# Mutating a minibinder against anaerobic ribonucleoside-triphosphate reductase-activating protein

Target, from Bacillota: MASKLKISGVEPESIVDGKGFRYVVFTQGCPHHCPGCHNPQTHDFNGGKWVDIEDLFSEICENPLLNGVTFSGGEPFCQPRPLAELAKRVHEKKLSVTVFTGYLYEDLVNHHDPDVDALLAQTDVLIDGPFILAERDLTLAFRGSRNQRMINMSRTRETGQLVLEEE

Starting binder: GVSKFFRRDSKGRMPLTILKYEPDGSVTRYHLRPRAKYADLVIDYLLDHFGLSPEEVSFRLKDGRVVSVREYLENVKRGEAEAEMLIR

Modelled complex:
Amino acid sequence: MASKLKISGVEPESIVDGKGFRYVVFTQGCPHHCPGCHNPQTHDFNGGKWVDIEDLFSEICENPLLNGVTFSGGEPFCQPRPLAELAKRVHEKKLSVTVFTGYLYEDLVNHHDPDVDALLAQTDVLIDGPFILAERDLTLAFRGSRNQRMINMSRTRETGQLVLEEE
Amino acid sequence: GVSKFFRRDSKGRMPLTILKYEPDGSVTRYHLRPRAKYADLVIDYLLDHFGLSPEEVSFRLKDGRVVSVREYLENVKRGEAEAEMLIR
């Protein structure tokens, strides 16, 4: 059975939300309250709209020029189970999965939540860390502030040590 | 294609039809509406995706002129972004 996901919206054709041409899903609900957040409309857990992940997958499949899918928004790790299911379907189409999170990778791993672990297992690139306005840097690829990391999840899983994506 | 879900920003799009002329005489079509603000990045991605240099593509504008990548990007800056990208 396809799970439901609460979203704020989508951007089906983005070149700036991860490497390559991406379908971006903006999830609804965020606990972080980062000052200067780029997506304040996504904070309210009572906002947004419930959608079936099958309907999102169907739309993703309509564009053969995509390199992958990006989960952003609010906080994707507040809805890890439906996102893990969608990511698995996305991988069946040989598309990559990038996830933005306000959590740190280490904290996600140490949470020991099977649904969080499932989403991490389906993530190719994790962009972690809260947006910190004092560390804002407009020259960074995909990140808003210098504290945030681009983690190569495949290499990190293979080596057992955190490996950053090369720029 | 038009998204069935909310788009976060619908203004400032570059409606682009890609016409890829295949060796067998058929034409493969792609329809895109990315943000015009990032037109240079989108075109770079498409060239890399298709394995092409800028000199190997042209753009047919709404008025019928066929122009280079550089000229097309100048039209996008002026708000005239709708075009057909021709790949021979």

All structures and effects on binding here are computed predictions, not measurements.

## R35K/Y45R

Q: Binder R35 grazes target E11 and E13, while helix residue Y45 contacts target I15, G20, F21, L65 and N67. Is R35K/Y45R a predicted gain in affinity?

A: No, predicted affinity falls sharply. K35 has no stable contact, and R45 keeps only target G20 and F21. A charge probably suits this greasy patch poorly.

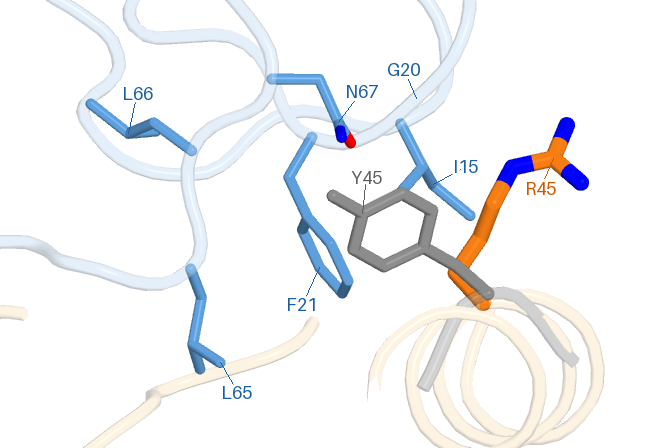
Y45R (old side chain gray, new orange) beside target I15, F21 and N67 (blue). Here and below, any dashes link polar atoms that lie close in one sampled model; the discussion ignores those that don't recur across predictions.

## S3Y/P34K

Q: In the binder's loops, S3 hydrogen-bonds to target E59 and P34 rests on target F21. If the incumbent, the best design so far, acquires S3Y/P34K, which way would binding move?

A: Far downward, the prediction says. The mutant cannot be placed reliably, so contacts offer no explanation.

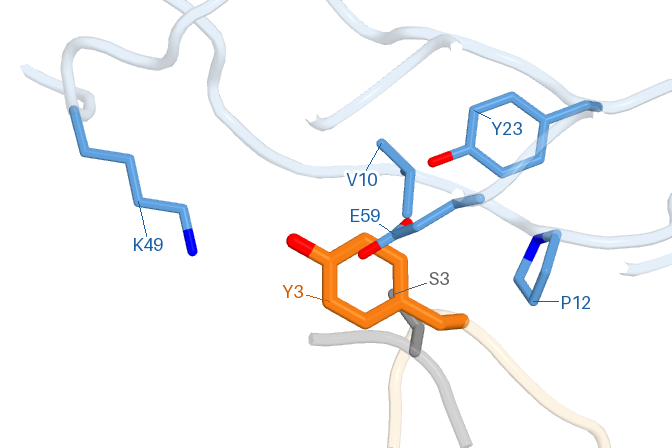
S3Y near target P12 and E59.

## S3R/F5L/D9I/P34K

Q: Besides S3 and P34, this mutant replaces binder F5, nestled against target I7, V10, V51, D55 and L56, and binder D9, which grazes target E11. Is it predicted to strengthen or weaken binding?

A: Predicted to weaken it greatly. The binder shifts, and K34 forms a salt bridge with target E13, but the other new residues find no lasting partners. Losing the F5 anchor may contribute.

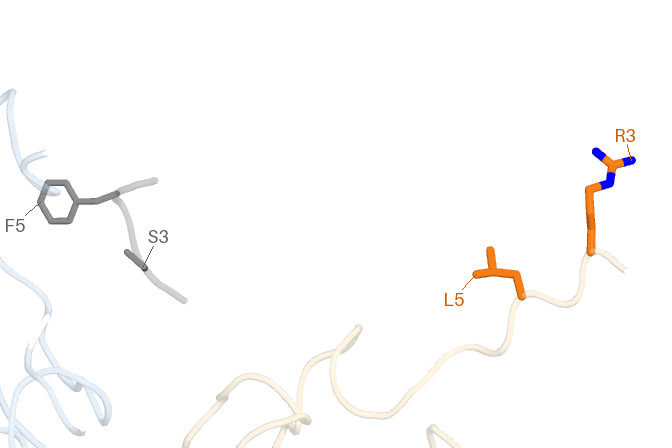
S3R/F5L, with the old binder overlaid on the new pose.

## Y30M/Y38M

Q: Binder strand residue Y30 lies on target P64 and L65, and loop residue Y38 on target I15 and V16. Does Y30M/Y38M raise predicted affinity?

A: No, it drops steeply. M30 keeps both partners, but M38 loses target I15. Flexible methionines may cover these surfaces less well than rings.

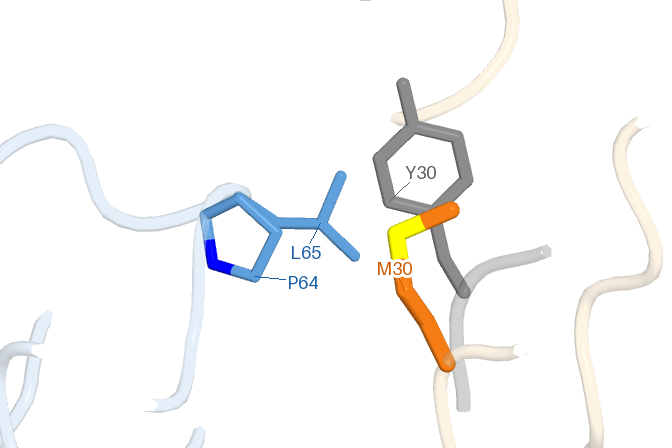
Y30M beside target P64 and L65.

## G1Y/F5Y

Q: Binder G1 has no lasting contact, and F5 occupies the target's I7/V10/L56 pocket. With G1Y/F5Y, where would binding go?

A: Upward, by prediction, making this the incumbent. Y1 meets target E62 and N63, and its backbone bonds to target E13. Y5 keeps the pocket, adding target K49, E59 and a backbone bond with V10. Tyrosine plausibly suits a hydrophobic pocket with a charged rim, though either mutation could be responsible.

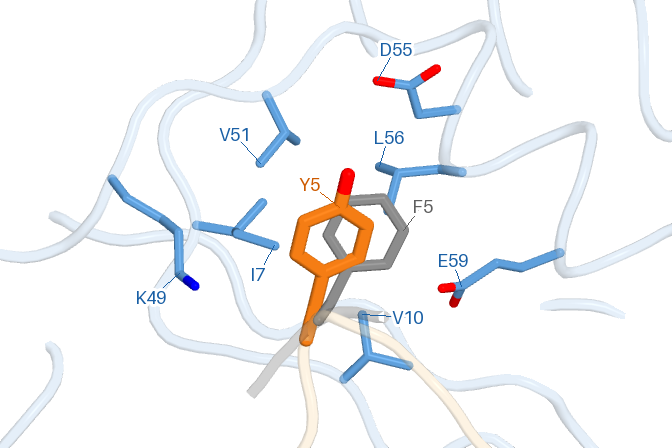
F5Y among target I7, V10, K49, L56 and E59.

## V2E/F6S

Q: In the binder's N-terminal loop, V2 brushes target E62 and F6 leans on target P12. Is V2E/F6S predicted to strengthen or weaken binding?

A: Predicted to strengthen it, so both are kept. E2 has no stable partner and S6 only skims the target, but binder Y1 gains target P64 and binder P34 gains target F21. The loop may settle better.

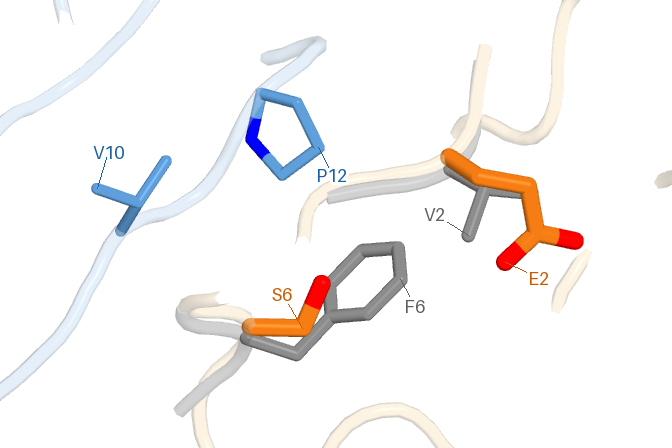
F6S/V2E with target V10 and P12.

## S10E/R35L/Y38H/Y45F

Q: Binder S10 lacks steady contacts, R35 grazes target E11, and Y38 covers target I15 and V16. Binder Y45 adds to its packing with hydrogen bonds to target L65 and N67. Do these mutations bring a predicted affinity gain?

A: Yes, predicted affinity improves, and all four carry forward. E10, L35 and H38 behave like their predecessors. F45 drops the hydrogen bonds and keeps target I15 and F21, suggesting that hydrophobic contact matters most there.

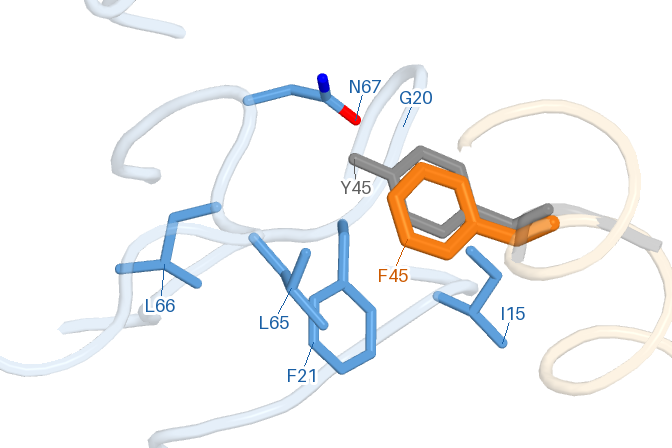
Y45F beside target I15, F21, L65 and N67.

## Y1N/H31Y

Q: Binder Y1 lies against target E62, N63 and P64, while strand residue H31 brushes target E13. If the incumbent acquires Y1N/H31Y, which way would binding move?

A: Steeply downward, as modelled. N1 retains only the backbone bond to target E13, and Y31 stays peripheral. Lost ring packing is the likely cause.

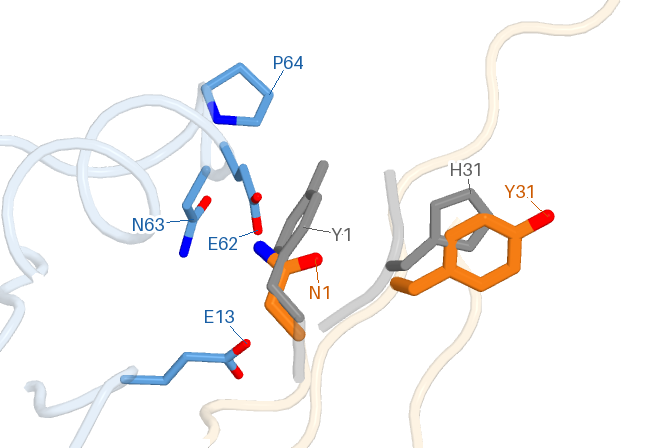
Y1N/H31Y with target E13, E62, N63 and P64.

## Y1G/R7E

Q: Binder Y1 changes alongside loop residue R7, which bonds to target V10 and N39 and touches target F26. Is Y1G/R7E predicted to strengthen or weaken binding?

A: Predicted to weaken it. G1 keeps just its backbone bond, and E7 disengages, perhaps repelled by target E11.

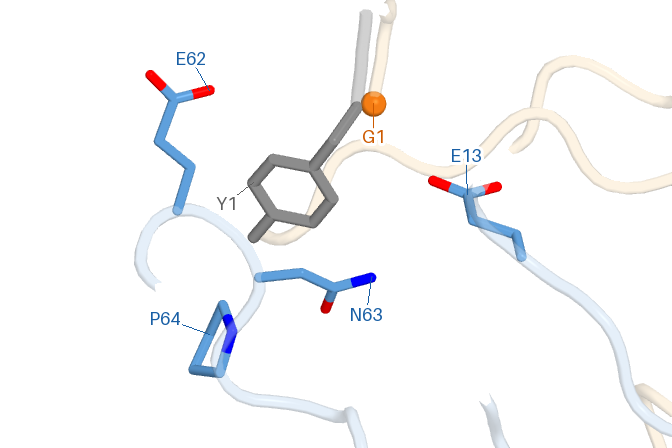
Y1G near target E13, E62, N63 and P64.

## S3Y/Y5W/S6A/Y30Q

Q: Binder S3 bonds to target E59, Y5 fills the pocket, S6 skims target V10 and P12, and Y30 covers target P64 and L65. Does this mutant gain predicted affinity?

A: No, it loses a great deal. Y3 takes over the pocket, W5 holds only target V10, and A6 has no steady contact. Q30 adds a bond to target N63, but binder Y1 loses most of its grip. The new aromatics seem to misalign the loop.

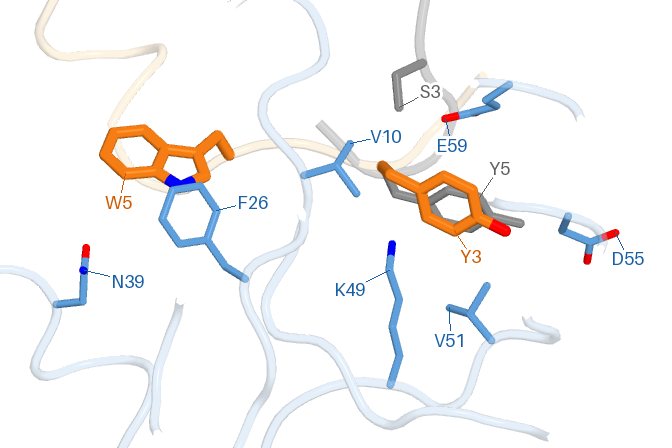
Y5W/S3Y near target V10, V51 and E59, with the old binder overlaid on the new pose.

## E2V/F45Y

Q: Binder E2 grazes target E62, and F45 sits on target I15 and F21. If both revert, where would binding go?

A: Downward, the prediction says. V2 finds no partner, while Y45 regains target G20, N67 and the hydrogen bond to L65's backbone. The added contacts do not explain the decline.

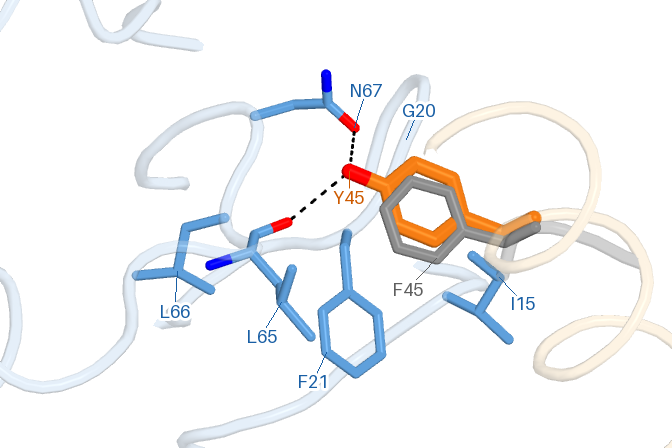
F45Y beside target I15, F21, L65 and N67.

## K4R/P34D/L35V/F45L

Q: Binder K4's backbone bonds to target E59, P34 and L35 brush target E13 and E11, and F45 covers target I15 and F21. Is this mutant predicted to bind more or less strongly?

A: Much less strongly, as computed. R4 keeps its bond, D34's backbone bonds to target E13, V35 disengages, and L45 stays on its patch. Binder Y1 loses target E13. An acid beside that glutamate, or the missing ring at position 45, may be costly.

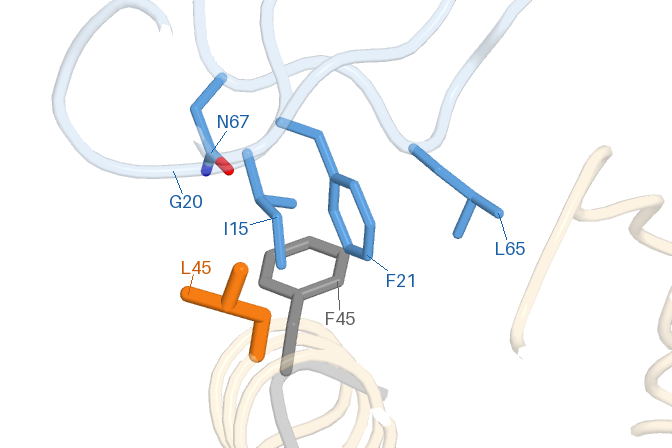
F45L beside target I15, G20 and F21.

## Y5L/S6M

Q: Binder Y5 fills the pocket and pairs with target V10's backbone, while binder S6 skims the surface. Is Y5L/S6M a predicted gain in affinity?

A: No, predicted affinity plunges. L5 reaches only target L56 and E59, M6 stays marginal, and binder R7 loses target V10 and F26. Leucine probably cannot anchor the loop.

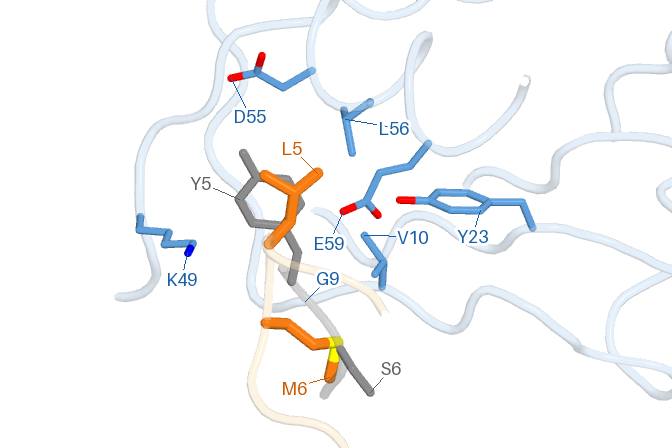
Y5L/S6M near target V10, L56 and E59.

## R8N/P34N/V42F/H49M

Q: Binder loop residues R8 and P34 graze target E11 and E13, and helix residues V42 and H49 touch target I15 and L65. If the incumbent acquires these mutations, which way would binding move?

A: Downward, by prediction. The asparagines hydrogen-bond to those glutamates, and F42 and M49 both add target F21. However, binder H38 loses target I15, possibly crowded out by the new ring.

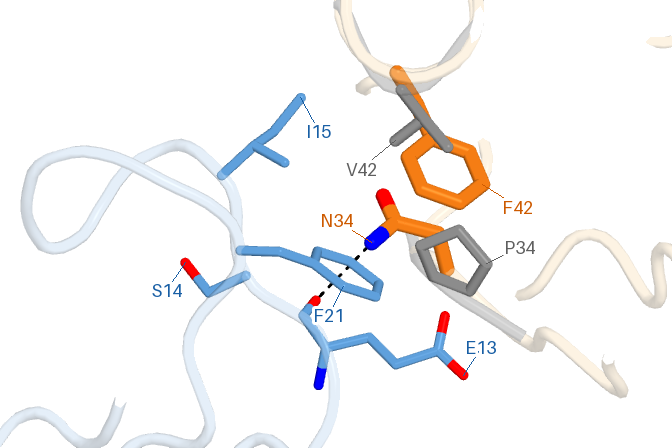
V42F/P34N with target E13, I15 and F21.

## Y1R/E2R/S6F/Y30M

Q: Binder Y1 and Y30 together cover target E62 through L65, while binder E2 and S6 make glancing contacts. Is this mutant predicted to strengthen or weaken binding?

A: Predicted to weaken it greatly. R1 hardly reaches the target and R2 has no stable partner, although F6 meets target P12 and M30 keeps its contacts. Losing the Y1 ring again seems important.

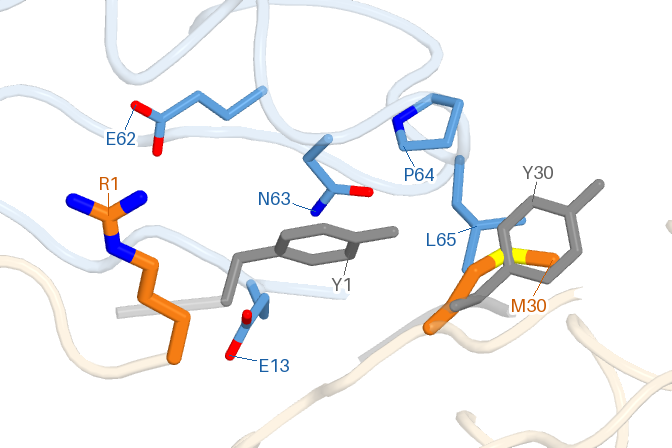
Y1R/Y30M near target E62, N63, P64 and L65.

## Y5T/I18M

Q: Binder Y5 occupies the pocket, and strand residue I18 brushes target L65. Does Y5T/I18M raise predicted affinity?

A: No, it falls sharply. M18 remains peripheral, but the binder shifts, T5 leaves the pocket, and Y1 loses target E13, E62 and N63. Threonine is probably too small an anchor.

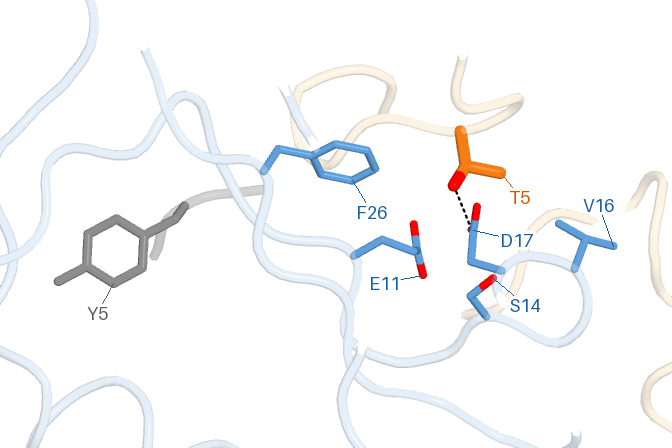
Y5T near target E11 and F26, with the old binder overlaid on the new pose.

## What this target wants

The best design carries G1Y/V2E/F5Y/F6S/S10E/R35L/Y38H/Y45F, has a confidently modelled interface, and is predicted to bind far better than the start: YESKYSRRDEKGRMPLTILKYEPDGSVTRYHLRPLAKHADLVIDFLLDHFGLSPEEVSFRLKDGRVVSVREYLENVKRGEAEAEMLIR

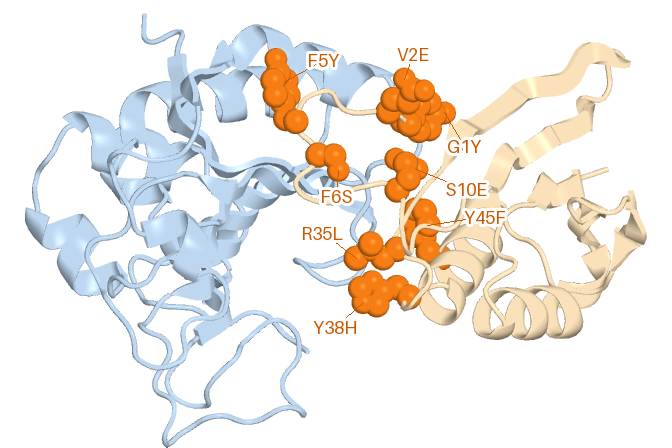
The final complex, with the target pale blue, the binder pale orange and mutated side chains as orange spheres.

Every mutant combines changes, so individual preferences are inferences. The predictions favor an N-terminal binder loop anchored by tyrosines: Y1 against target E62, N63 and P64, and Y5 in the target's I7/V10/L56 pocket. They also favor serines at binder positions 3 and 6, and R7 against target V10, F26 and N39.

Elsewhere they favor binder rings on hydrophobic surfaces: Y30 on target P64 and L65, H38 on target I15 and V16, and F45 on target I15 and F21. Binder R13 and L32 also make contacts but are untested.

The predictions argue against removing these rings, putting leucine, threonine or tryptophan at binder position 5, adding bulk at 3, or placing charge at 34 or 45. Extra hydrogen bonds alone do not ensure better predicted binding.